# Remodelling a minibinder against an Imm42 family immunity protein

The binder covered a patchwork of helices and loops on its target, an Imm42 family immunity protein from *Eikenella corrodens*. Acidic side chains lay towards one end of this surface, aromatic and aliphatic ones in the middle, and a mixture of charged and nonpolar groups at the other end. All structures and binding effects described here were computed, not measured.

Target sequence, possibly a single domain: MIFGDPYKFAIQFDFVNDWIGLDGEGIFSLIVNGNYHPDYLPNQSITILDCFDSLNYKIYNLENKRNNDELFNLNKDLSFKKMNLLLENLHVIDEVTKFFEESVLDIPEIMTNKNYIWILYSMNSEKIIFRNSKGMVEELIFNRGYCYSVIYSALKWAKKYYSSSGMFDNIV

Starting binder, 81 residues: MSEAERAAANFEEAYREIVRRYREAVERNAPGEEVRRLYAEAKRIFQENLAGITDRRARFRARRDMRILFIGFEEYLQRFE

Predicted complex (target, then binder):
């Protein structure tokens, strides 16, 4: 099952077990310019419903669409480095914690080895900055709202699939 | 307070205490060894308290908070490597 364009930003998941209508165990990935995140198969299955719950939390942060022209306009390597250095103050400086929660497209269930997928906004554009499978920093620029639309599409599917839970009632 | 509410409250209390100790340690530039010990303690405490949370949404939020705090520990400790 895949949502969005894997050569831009996409979400892919597959159930490992035939547990239809349950939380579901399987594999869940974000795909950024053909790079899987995580870039390896986990040694443990992941709870698919938990991943969708994390996406549902993320959608609110993407609705706020706060601009960061300074970081958006920096060279991709400098921007990536600066954002990662801020994480030394995670939970120490409240503004850094808020920035992380608003600017990371990643979900906690699949975050590994500090491979964060950053999202920044400027005017009518959004930018993804990430480290590819070869360890090099890449950036992609989209029209504002693309990543939101991909996540929303995945959540519409989850709402239908998990309809008895009520967990996705905020999704129209 | 129900059993489920008590388990989530226990995790929240442990989380706040670890965050308080972590923030204090970082603010006074504590040695890496001290922060590594706090991190090991946090891993044990959160693992124990997560096991008691049966409510799905509460467990999800607790795991998310724990994961993001661990990112903070990992990023801070890099300076000593």

Helix 3 of the binder supplied most of the interface, while helix 1 met the target loop carrying H91 and V92. Each variant was built on the current lead, initially the starting design, and compared with it.

## E75→D

Swapping in E75→D left a much weaker predicted binder. In helix 3, the glutamate had rested against target L87 and K114 and hydrogen-bonded to Y116. The variant could not be placed reliably, but aspartate, one methylene shorter, may have lacked the necessary reach.

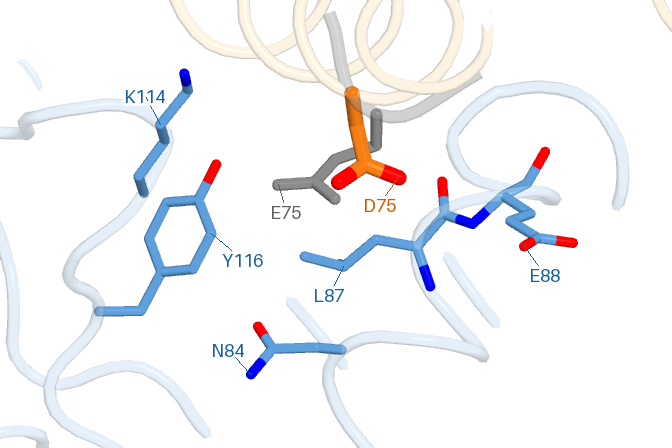
E75→D beside target L87, K114 and Y116, with the old side chain gray, the new one orange and target residues blue. In every panel, a dashed line is a polar contact in that particular model; the text goes by what most predictions agree on, which may be fewer bonds.

## R23→I/V26→I

Under R23→I/V26→I, modelled binding was far worse. On helix 1, R23 had bonded to the backbone of target H91 and paired with D94, and both residues had touched V92. No dependable binding arrangement emerged. Isoleucine cannot reproduce arginine's polar bonds, although the edits were not separated.

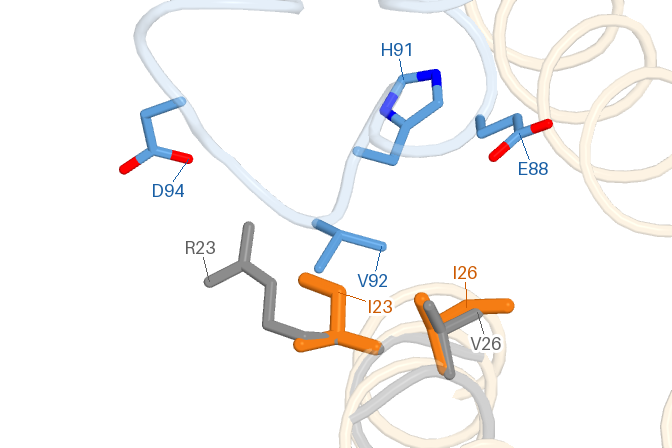
R23→I/V26→I, overlaid on the earlier pose, near target H91, V92 and D94.

## R67→Y/L69→I

As a result of R67→Y/L69→I, predicted affinity decreased. These helix 3 residues had touched target P108 and H91 respectively, with the L69 backbone also bonding to H91. Lost charge or added β-branching could have mattered, but the variant's placement was too uncertain to tell.

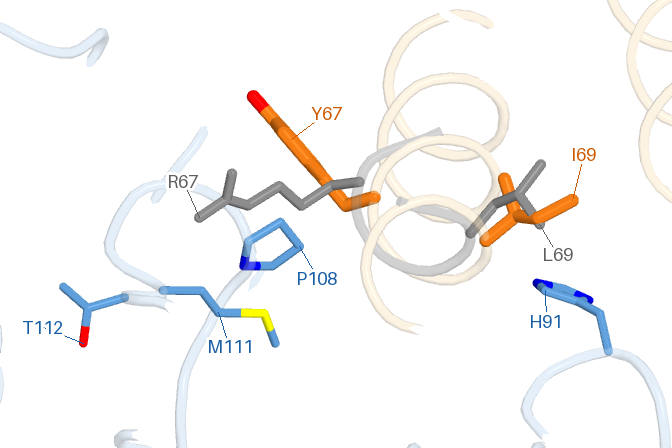
R67→Y/L69→I near target H91 and P108.

## R63→H

With R63→H made, the binder was expected to bind far worse. The helix 3 arginine had formed a salt bridge with target D50. Histidine is shorter and mostly neutral, so it probably could not sustain that pairing, though no trustworthy pose was available for inspection.

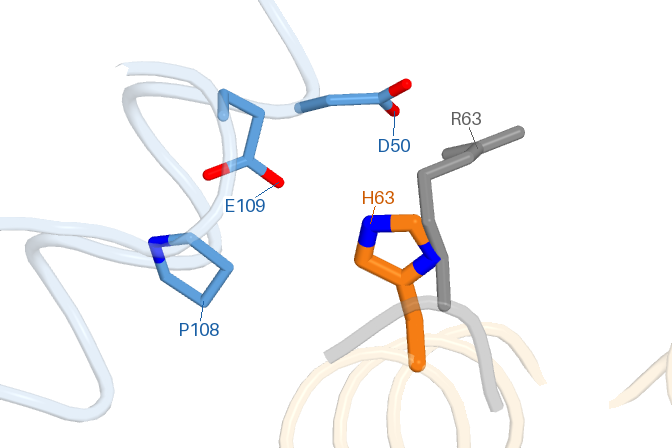
R63→H near target D50, P108 and E109.

## R64→T/Q78→W

Swapping in R64→T/Q78→W greatly weakened predicted binding. Along helix 3, R64 had lain against target Y57 and P108, and Q78 against K114. The variant found no convincing position, leaving the effects of shortening one side chain and enlarging the other unresolved.

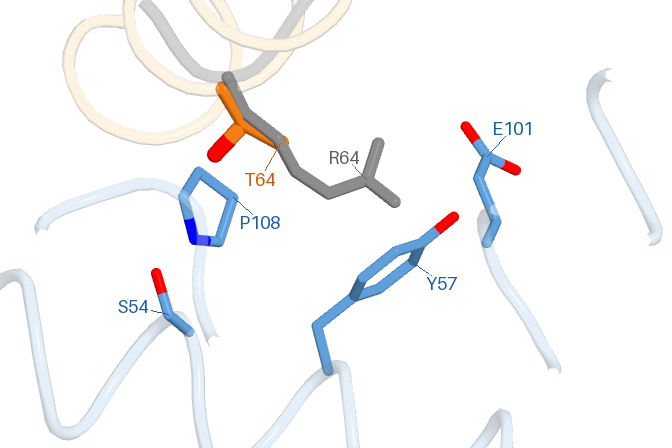
R64→T near target Y57, E101 and P108.

## Y22→I/E74→S

Under Y22→I/E74→S, computed binding was much worse. Y22, on helix 1, had leaned on target H91 and V92, whereas E74, on helix 3, had no persistent partner. Reduced reach at position 22 was a plausible cause, but the edits came together and the new geometry was unreliable.

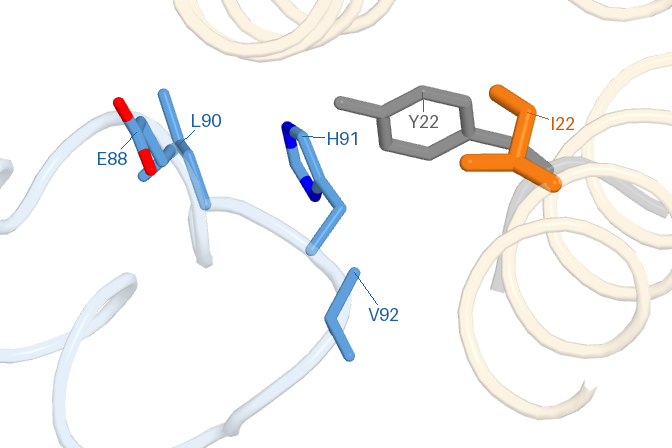
Y22→I beside target H91 and V92.

## Y22→R

As a result of Y22→R, predicted affinity increased, and this variant became the current lead. The tyrosine's contacts with target H91 and V92 gave way to hydrogen bonds with the backbone of E88 and L90. Arginine's long, flexible donor side chain seemed well suited to exposed loop carbonyls. Binder Y15 and V19 also engaged target H91, and binder F60 reached target Y57, although binder L69 lost its backbone bond.

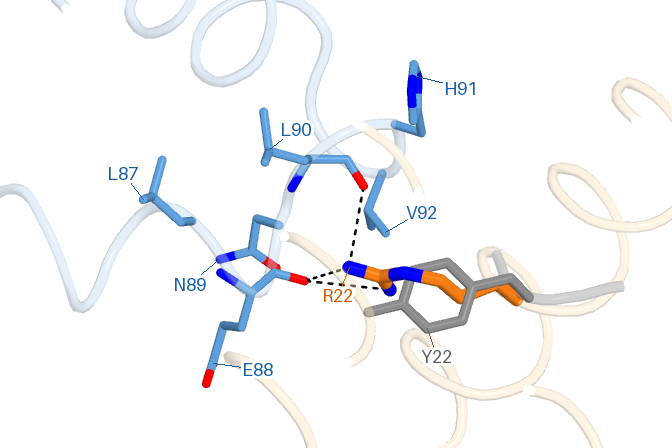
Y22→R beside target E88, L90, H91 and V92.

## R64→L/I71→S

Once R64→L/I71→S was introduced, the binder was predicted to bind far worse. In the current lead, R64 had hydrogen-bonded to target Y57 and paired with E101; leucine instead met F100, P108 and M111 in a different binding arrangement. I71, further along helix 3, had nestled among target L87, L90, F100 and Y116, while serine made no lasting contact. Losing either the polar bonds or this hydrophobic anchor could have been responsible.

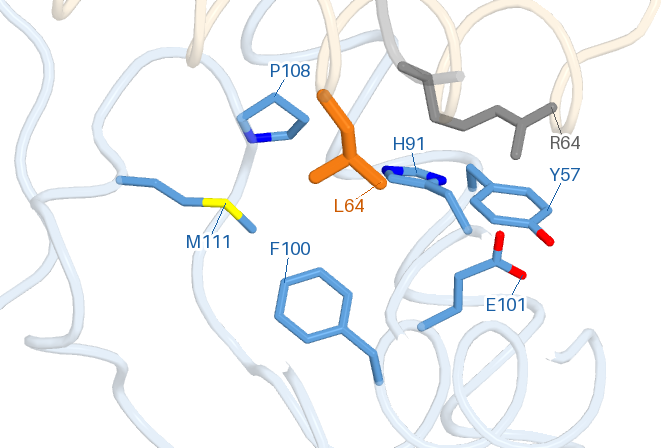
R64→L among target Y57, F100, E101, P108 and M111.

## V26→I/R79→K

Swapping in V26→I/R79→K produced a weaker predicted binder. Isoleucine still touched target V92, and lysine, late in helix 3, kept the salt bridge to target E88. With the partners unchanged, the contacts did not explain the decline.

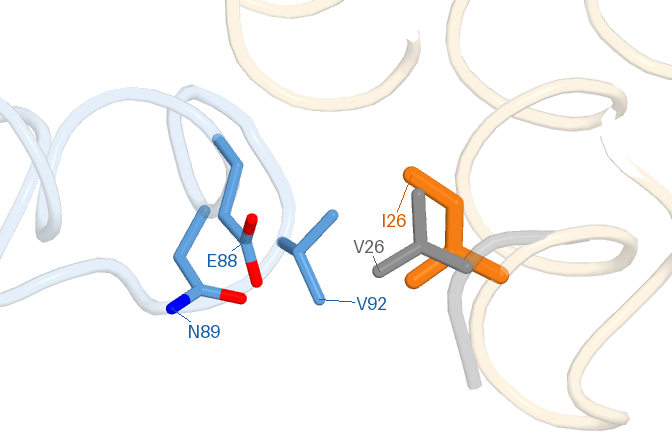
V26→I near target E88, N89 and V92.

## F60→W/R64→W

Under F60→W/R64→W, modelled binding was far worse. At position 60 in helix 3, tryptophan kept target S54 and Y57 but lost D53. W64 exchanged the bonds to target Y57 and E101 for a broad patch including F100, P108, M111 and Y116. The binder sat differently, suggesting that the original arrangement could not accommodate both bulky rings.

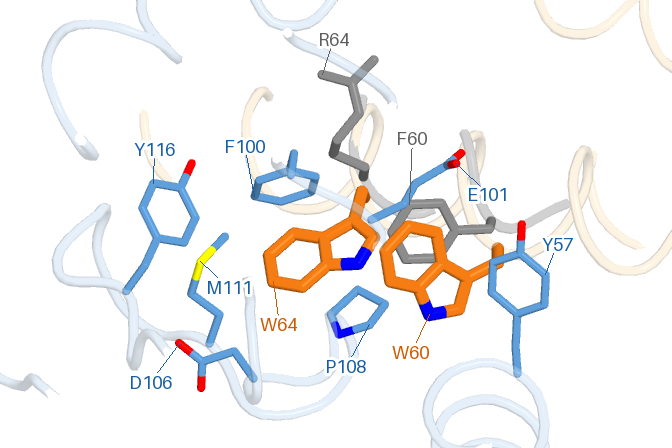
F60→W/R64→W near target Y57, F100 and P108, with the old binder overlaid on the new pose.

## R63→Y/R64→K

As a result of R63→Y/R64→K, predicted affinity fell sharply. The arginines had paired with target D50 and E101 respectively, and their replacements yielded no credible pose. Tyrosine, like histidine earlier, removed the positive charge facing D50, a plausible cost, although the lysine may have contributed.

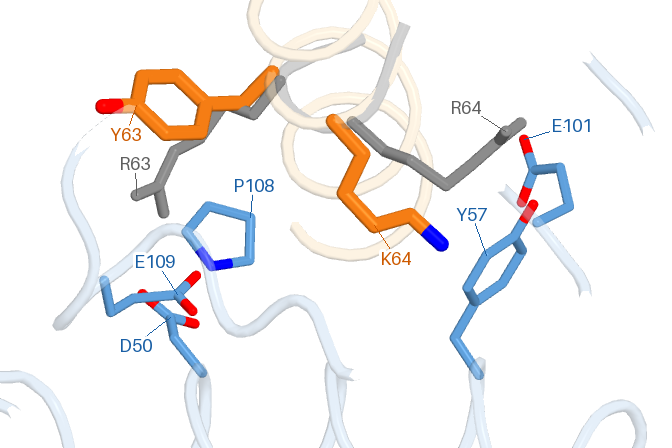
R63→Y/R64→K, overlaid on the earlier pose, near target D50, Y57 and E101.

## Y15→K/R64→E

With Y15→K/R64→E in place, the binder was expected to bind worse. On helix 1, lysine failed to replace the tyrosine's hydrogen bond to target H91. E64 still touched target Y57 but lost the bonds to it and to E101. Despite a few new contacts, binder R63 and R67 lost their salt bridges to target D50 and D106, and binder D65 came close to the like-charged E101. Reversing a charge beside this acidic surface may have been unfavourable.

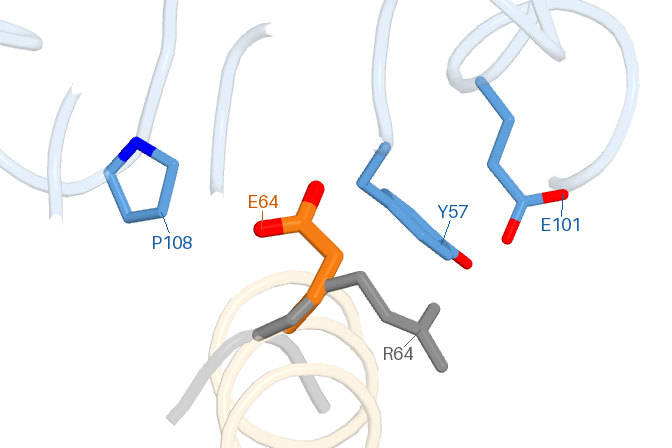
R64→E near target Y57, E101 and P108.

## F60→I/Y76→R

Swapping in F60→I/Y76→R gave a stronger predicted binder, which became the current lead. The phenylalanine had covered target D53, S54 and Y57, whereas the smaller isoleucine sat against D50 and D53. Late in helix 3, Y76 had only grazed target E88, but arginine lay against it and formed a salt bridge. That pairing offered a likely explanation, though neither edit was tested alone.

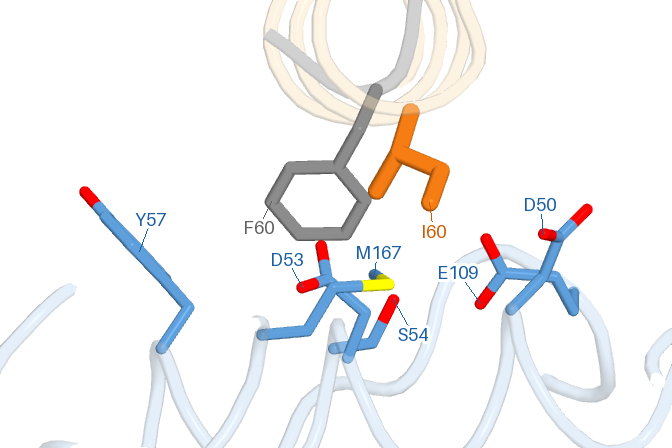
F60→I beside target D50, D53, S54 and Y57.

## E75→H/Q78→D

Under E75→H/Q78→D, computed binding was better, and both edits passed into the current lead. Histidine preserved the glutamate's contacts with target L87 and E88 and its hydrogen bond to Y116, while adding a bond to the N84 backbone. D78 turned a glancing contact with target K114 into a salt bridge, and binder R67 gained contacts with target T112 and N113. The pair apparently moved negative charge away from E88 to a position where K114 could complement it.

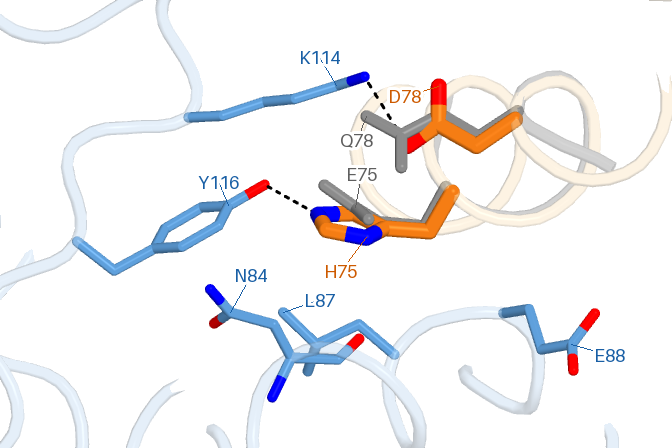
E75→H/Q78→D among target N84, L87, E88, K114 and Y116.

## R57→Y/H75→Y

As a result of R57→Y/H75→Y, predicted affinity decreased greatly. At position 57 in helix 3, tyrosine still touched target D53 and M167 but lost the salt bridge to the former and the backbone bond to the latter. At position 75, it bonded to the target's K114 backbone instead of N84 and Y116. The binder shifted, and its R56 and R63 lost salt bridges, suggesting that the disturbance spread beyond the edited sites.

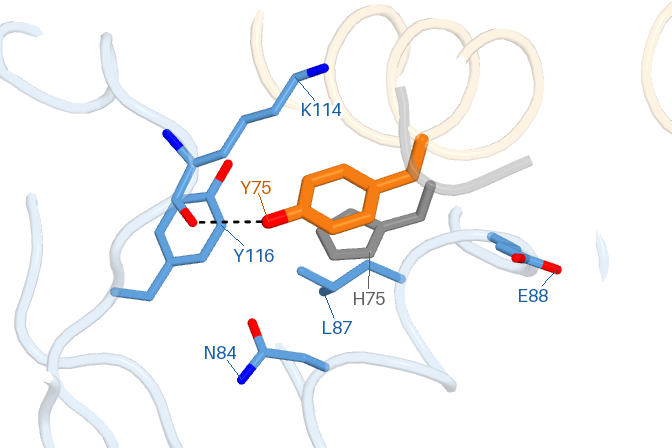
H75→Y among target N84, K114 and Y116.

## R64→W/L69→D

When R64→W/L69→D was introduced, the binder was predicted to bind far worse. W64 kept target Y57 and P108 and added K58, I107 and M111, while D69 added a hydrogen bond to target H91. However, binder R22 lost its bond to the target's E88 backbone, and binder R57 ceded its salt bridge with target D53 to binder R56. The extra contacts perhaps came at the expense of overall fit.

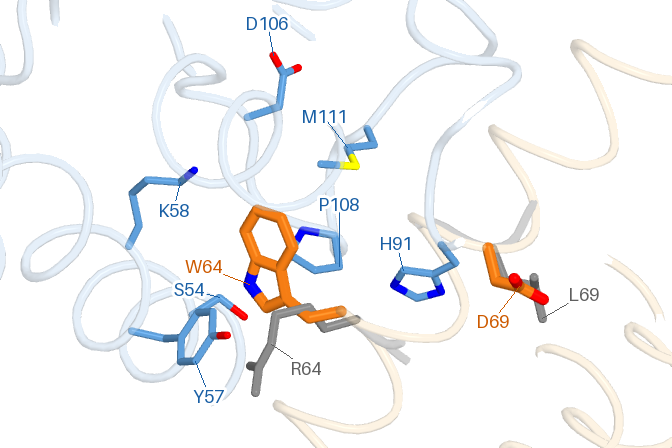
R64→W/L69→D near target Y57, H91, P108 and M111.

## R23→H/E74→V

Swapping in R23→H/E74→V left a weaker predicted binder. Histidine lost the arginine's bond to the target's H91 backbone, and valine only brushed target K114, against which the glutamate had rested. Binder R67 and H75 also lost contacts with target N113 and N84. Both replacements may simply have been too short.

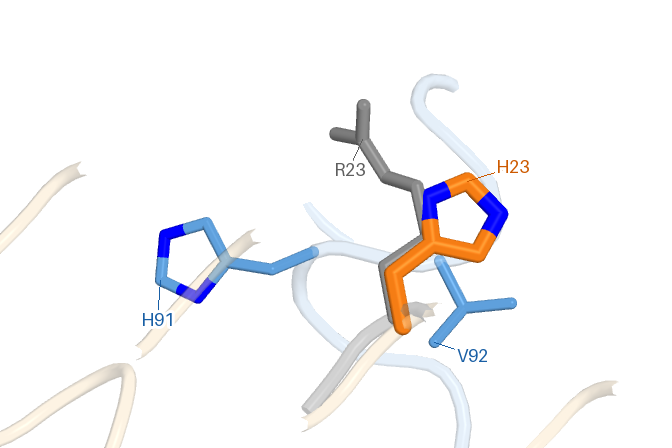
R23→H beside target H91 and V92.

## The resulting design

The best design carried Y22→R/F60→I/E75→H/Y76→R/Q78→D. It was predicted to bind far better than the starting design, with a confidently modelled interface.

Final sequence: MSEAERAAANFEEAYREIVRRRREAVERNAPGEEVRRLYAEAKRIFQENLAGITDRRARIRARRDMRILFIGFEHRLDRFE

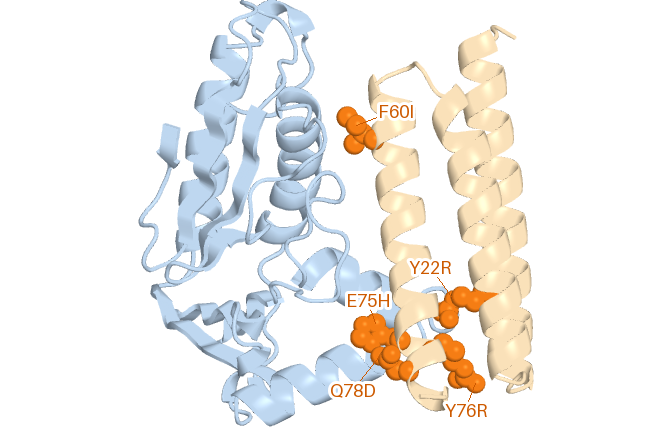
The final complex, with the target pale blue, the binder pale orange and side chains differing from the start as orange spheres.

## What the target asks of a binder

The predictions favoured long, positive side chains opposite the target's acids. Binder arginines 56, 57, 59 and 63 served the region of target D23, D50, D53 and E109, binder R67 met target D106, and binder R76 and R79 met target E88. On helix 1, R22 and R23 donated hydrogen bonds to the backbone of the target's 88–91 loop, with binder Y15, V19 and V26 engaging its H91 and V92.

In the middle, the models favoured aliphatic side chains at binder positions 68 and 71, against target L90 and F100. Further along, they favoured a compact hydrogen-bonding ring at 75, bridging target N84 and Y116, together with an acid at 78 facing target K114.

The clearest changes to avoid were shortening the acid at binder position 75 and replacing R63 with histidine. Every variant that replaced binder R23 or R64 also fared worse, although always alongside another edit. Added aromatic bulk on helix 3 never accompanied a predicted gain, even when it touched more of the target.